Interviewer: The target is an ACT domain-containing protein from Pseudonocardia, with this sequence: MTAALLPAPTAPDVPEMPDHMSVTVAVTGGLDGVQRVVTLLRGRGYPVRGLTADLADDDTGALGVRLPLTAEEAELLVARLHRLPAVLHATVG

The starting nanobody, numbered sequentially along its chain, is: QVQLQESGGGLVQAGGSLRLSCAASGSNFSLLALGWYRQAPGKEREFVAAIKVNGITAYRDSVKGRFTISRDNAKNTVYLQMNSLKPEDTAVYYCAAIFVGNFRMISYWGQGTQVTVSS

Every structure and outcome here comes from a model's prediction, not from an experiment.

Would a mutant with K52R, N102P and R104K bind the target better or worse than our template, the starting nanobody?

Designer: Worse, by prediction. The changes fall in CDR2 and CDR3, but neither design settles into a reliable pose, so contacts cannot explain the drop.

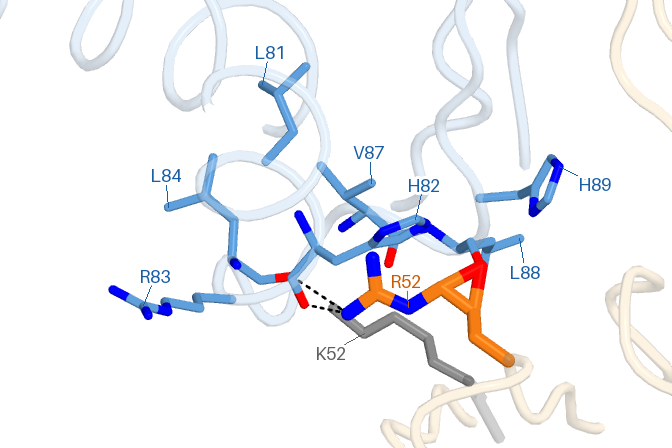
K52R near target His82, Leu84 and Val87, with the old side chain gray, the new one orange and target residues blue. Throughout, dashed lines are the polar contacts of just the one model drawn; the discussion ignores those that don't recur across predictions.

Interviewer: Would L31Y, F99M and F103H together disrupt binding?

Designer: No, predicted binding looks undisturbed. The binder's Tyr31 in CDR1 and Met99 in CDR3 only graze target His89. Its His103 hydrogen-bonds to target Ser22, makes a backbone hydrogen bond to Thr24 and rests against Gly64. The template offers no dependable contacts for comparison, and it stays.

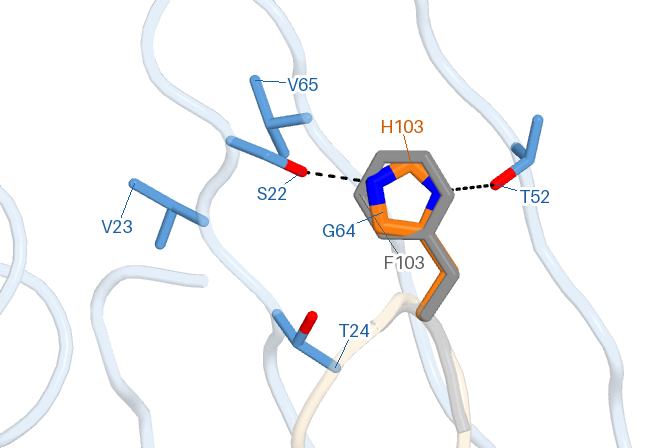
F103H beside target Ser22, Thr24 and Gly64.

Interviewer: How does S107K look for binding?

Designer: Promising: modelled binding improves greatly. With Ser107 the binder has no clear placement, whereas Lys107 in CDR3 forms a salt bridge with target Asp58. Pairing with that acidic loop residue probably anchors the nanobody. This mutant becomes the template.

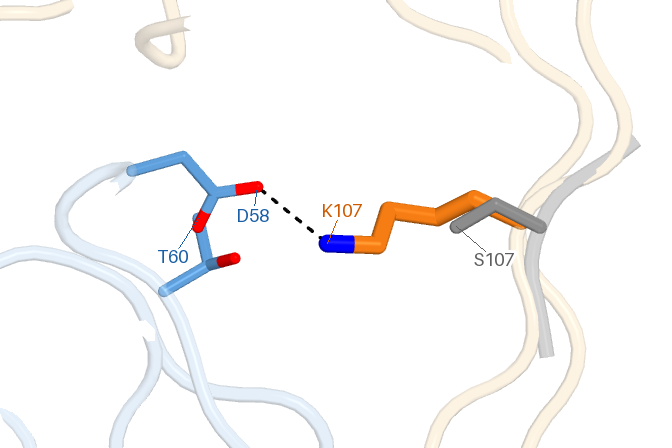
S107K with target Asp58 and Thr60.

Interviewer: Tell me what V100A does to affinity.

Designer: It lowers predicted affinity sharply. Val100 in CDR3 lies against the target's strand residues Thr24, Ala26, His89, Ala90 and Thr91, and with alanine the pose becomes uncertain. This template seems to depend on the packing that valine's extra methyl groups supply.

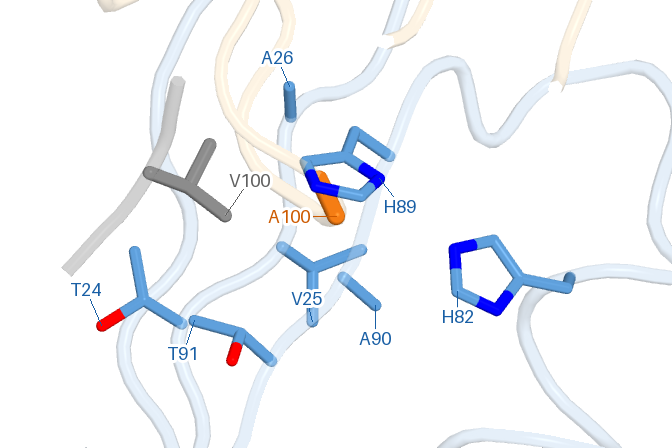
V100A laid onto the template's pose, near target Thr24, Ala26, His89 and Thr91.

Interviewer: Is complex formation favoured or disfavoured by A33T?

Designer: Favoured, in the prediction. Ala33 in CDR1 touches target His89, while threonine sits against target Leu88 and hydrogen-bonds to its backbone. Having both a hydroxyl and a methyl plausibly suits that stretch of strand. Elsewhere, binder Tyr37 gains a hydrogen bond to target Thr60, and binder Ile56 meets target Pro85. Thr33 is carried forward.

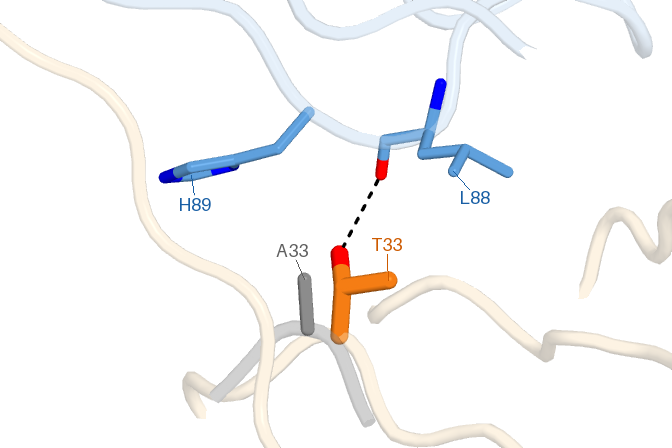
A33T next to target Leu88 and His89.

Interviewer: Is it true that V53P, V100A and G101L would leave binding unaffected?

Designer: No, binding is expected to rise, and all three join the template. Position 53 in CDR2 makes no lasting contact before or after, and Leu101, like the glycine, merely brushes target Thr24, Thr91 and Gly93. Ala100 fits against target Thr24, Val25, Ala26 and His89, and gains backbone hydrogen bonds to His89 and Thr91. Binder Phe99 now also leans on that histidine.

A smaller side chain may let the backbone approach the strand. Yet V100A alone does badly in the earlier template, so its effect appears to depend on context, and no single change can take the credit.

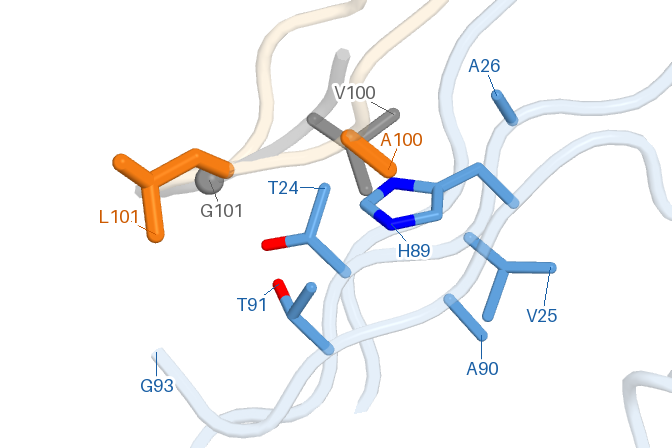
V100A and G101L among target Thr24, Ala26, His89, Thr91 and Gly93.

Interviewer: Would the K52T mutant bind better or worse than this template?

Designer: Far worse, as modelled. Lys52 in CDR2 hydrogen-bonds to the target backbone at His82, Leu84 and Val87, where a helix gives way to a loop, and lies along Val87 and Leu88. Threonine scarcely reaches those last two. Lysine's amine probably suits the carbonyls exposed at a helix end. Hydrogen bonds from binder Phe47 to target Asp58 and from binder Asn54 to target His82 also disappear.

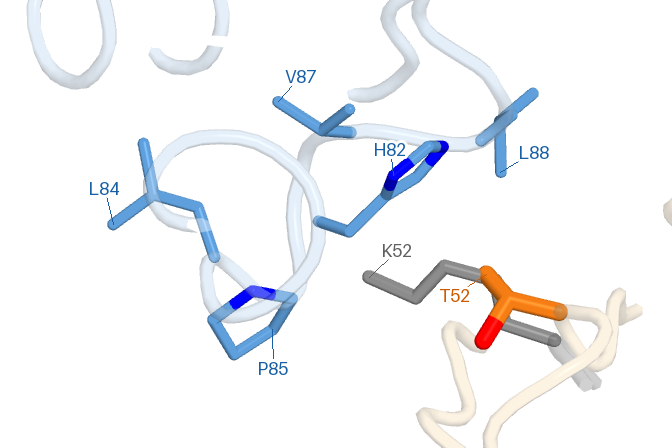
K52T with target His82, Leu84, Val87 and Leu88.

Interviewer: Would L101I disrupt binding?

Designer: No, computed binding holds steady. Either isomer only skims target Thr24, Thr91 and Gly93, so the position of the branch likely matters little. Leu101 stays.

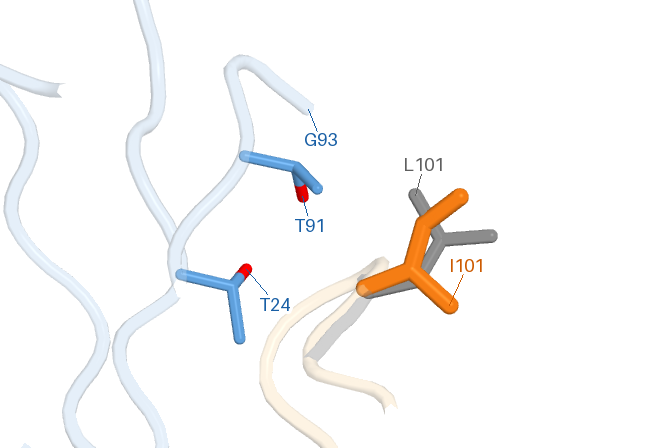
L101I near target Thr24, Thr91 and Gly93.

Interviewer: How does T57M look?

Designer: Unremarkable, with predicted binding about the same. Thr57 in CDR2 has only glancing contact with target Pro85, and the longer methionine finds nothing more. The template keeps threonine.

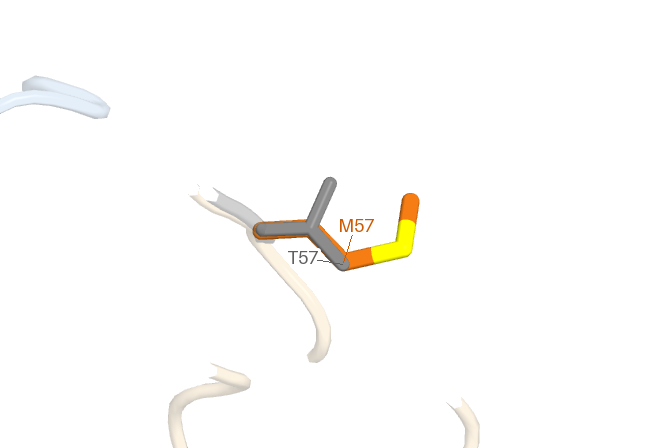
T57M, with no target residue close enough to be drawn.

Interviewer: Tell me what I56E does to affinity.

Designer: It lowers computed affinity a great deal. Ile56 in CDR2 nestles against target Arg83 and Pro85, whereas glutamate just brushes His82 and Arg83. An acid might seem a natural partner for arginine, but no salt bridge appears. This patch seems to want nonpolar contact with the proline ring and the arginine's carbon chain.

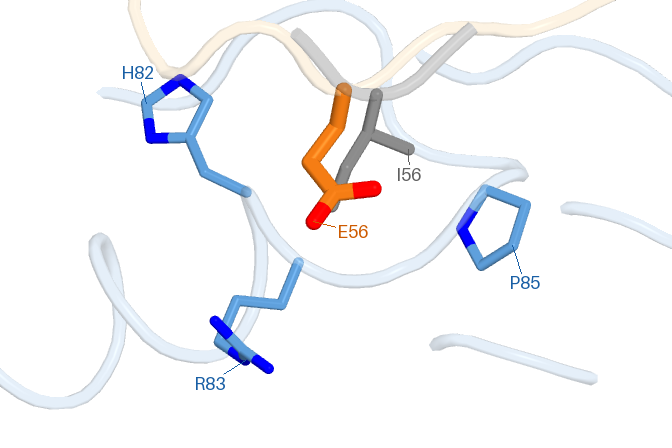
I56E beside target His82, Arg83 and Pro85.

Interviewer: Is complex formation favoured or disfavoured by F103H alone?

Designer: Neither, according to the prediction. Both rings rest on target Gly64, and the backbone hydrogen bond to Thr24 persists. Histidine trades packing against target Ser22 for a hydrogen bond to it, apparently an even exchange. Phe103 remains.

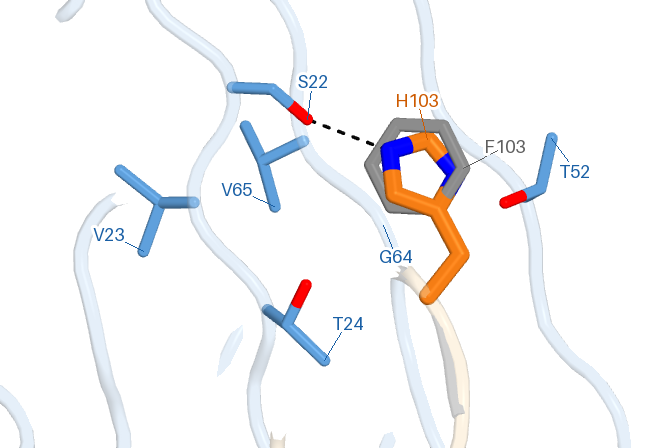
F103H with target Ser22, Val23, Thr24 and Gly64.

Interviewer: Is it true that K52V would leave binding unaffected?

Designer: No, predicted binding drops steeply. Valine keeps contact with target Leu88 but loses the packing against Val87 and the hydrogen bonds to the backbone of His82, Leu84 and Val87. Like threonine, it presumably lacks the reach and the charged tip this site favours.

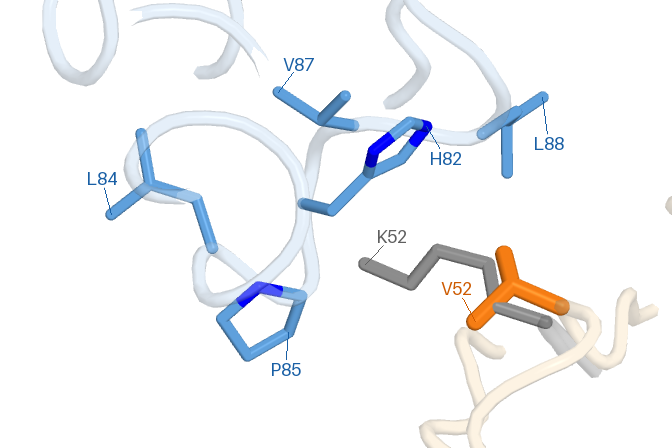
K52V near target His82, Leu84, Val87 and Leu88.

Interviewer: Would the R104L mutant bind better or worse than the template?

Designer: Neither; the prediction is about the same. Arginine and leucine alike make only faint contact with target Thr24 and Ala62, which suggests that charge at this CDR3 position contributes little. Arg104 is retained.

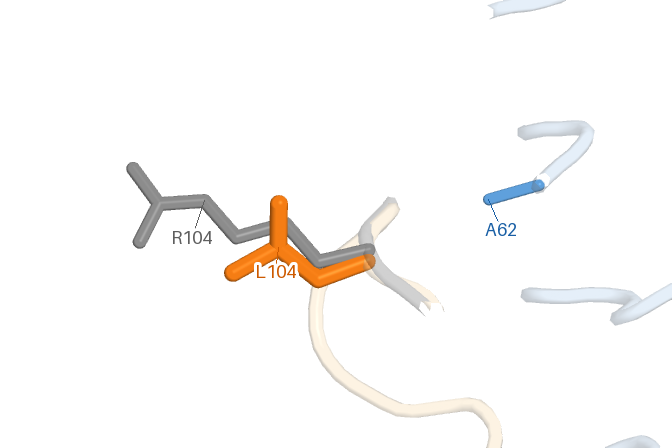
R104L with target Ala62.

Interviewer: Would I56L disrupt binding?

Designer: Yes, modelled binding weakens, though less than with glutamate. Leucine still meets target Arg83 but gives up Pro85, and binder Lys52 loses its packing against target Val87. Shape therefore seems to matter here as well as hydrophobicity.

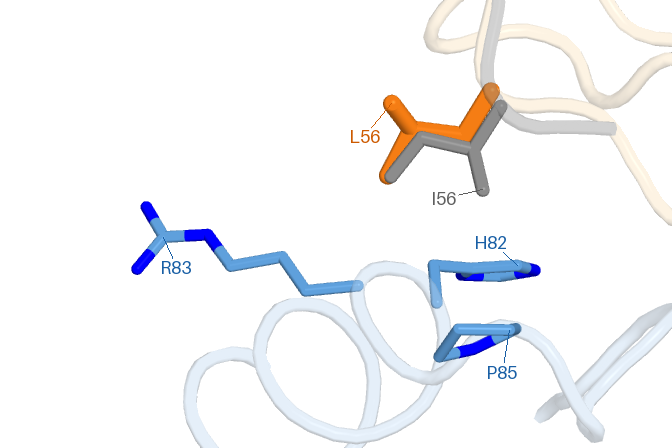
I56L next to target His82, Arg83 and Pro85.

Interviewer: How does A50L look for binding?

Designer: Poor; predicted binding deteriorates. Either residue at this CDR2 position hardly touches target Leu88, but contacts shift elsewhere. Binder Leu31 gains a backbone hydrogen bond to target His89, while binder Thr33 and Lys52 gain packing against target His89 and His82 respectively. In the framework, Tyr37 loses its packing against target Asp58 and Thr60, and Glu44 moves away from the similarly charged target Asp57. The added bulk may tilt the nanobody, though these mixed shifts don't settle the cause.

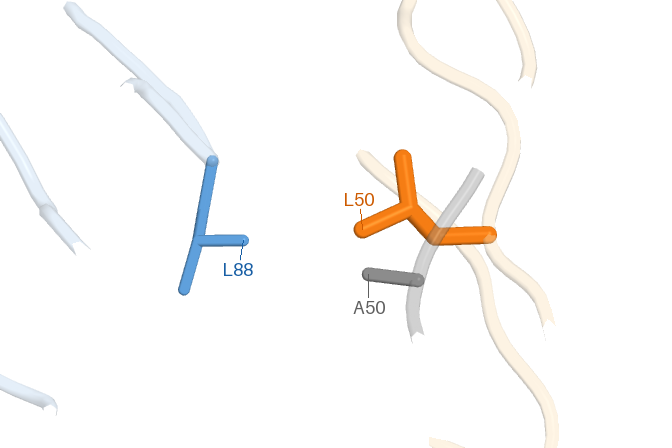
A50L beside target Leu88.

Interviewer: Tell me what F99V does to affinity.

Designer: It cuts expected affinity severely. Phe99 in CDR3 lies against target His89, and with valine no reliable pose emerges. The large ring may support both that contact and the loop's shape. Methionine appears here only alongside other changes in the starting design, so it cannot tell us whether a ring is essential.

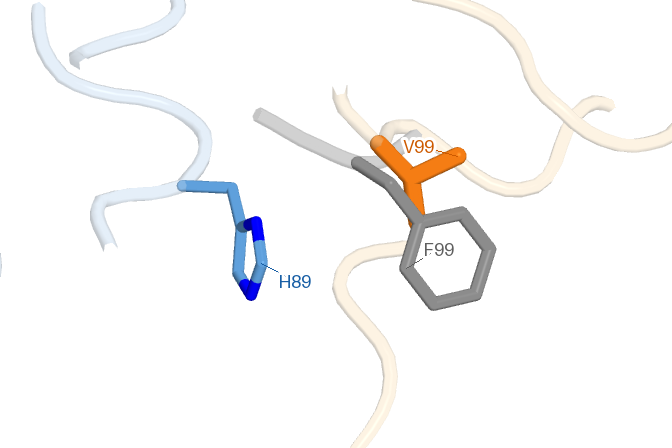
F99V laid onto the template's pose, with target His89.

Interviewer: Is complex formation favoured or disfavoured by F103W?

Designer: Neither; formation is predicted to be essentially unaffected. Tryptophan preserves the packing against target Ser22 and Gly64 and the backbone hydrogen bond to Thr24. It also reaches target Thr52, to no evident benefit. The site seems to accept rings of several sizes, and the template keeps Phe103.

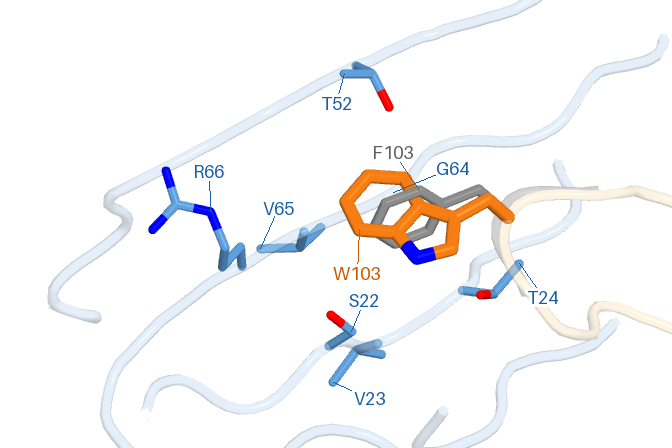
F103W among target Ser22, Thr24, Thr52 and Gly64.

Interviewer: Which design comes out best overall?

Designer: The one carrying A33T, V53P, V100A, G101L and S107K. It is predicted to bind far better than the start, with a confidently modelled interface. Its sequence is: QVQLQESGGGLVQAGGSLRLSCAASGSNFSLLTLGWYRQAPGKEREFVAAIKPNGITAYRDSVKGRFTISRDNAKNTVYLQMNSLKPEDTAVYYCAAIFALNFRMIKYWGQGTQVTVSS

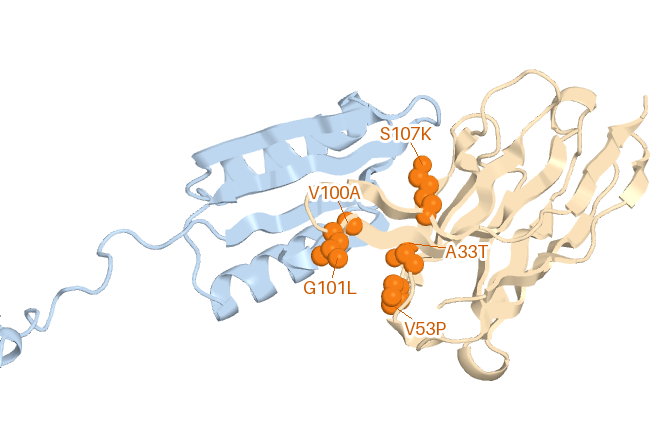
The whole final complex, with the target pale blue, the binder pale orange and side chains that differ from the start as orange spheres.

Interviewer: What does this target want from a binder?

Designer: The predictions favour lysine at binder position 107 to pair with target Asp58, and lysine at 52 to reach the backbone around the target's helix end. They also favour isoleucine at 56 against target Arg83 and Pro85, threonine at 33 against target Leu88, and phenylalanine at 99 against target His89.

CDR3 follows the target's strands through packing and backbone hydrogen bonds, with any of the three tested aromatics at 103. Alanine at 100 is favoured in the design that also has Thr33, Pro53 and Leu101. The framework's Tyr37 and Phe47 add contacts around target Asp58 and Thr60, while binder positions 57, 101 and 104 look tolerant.

The predictions argue against short side chains at 52, glutamate or even leucine at 56, leucine's bulk at 50, valine at 99, and trimming Val100 without its accompanying changes.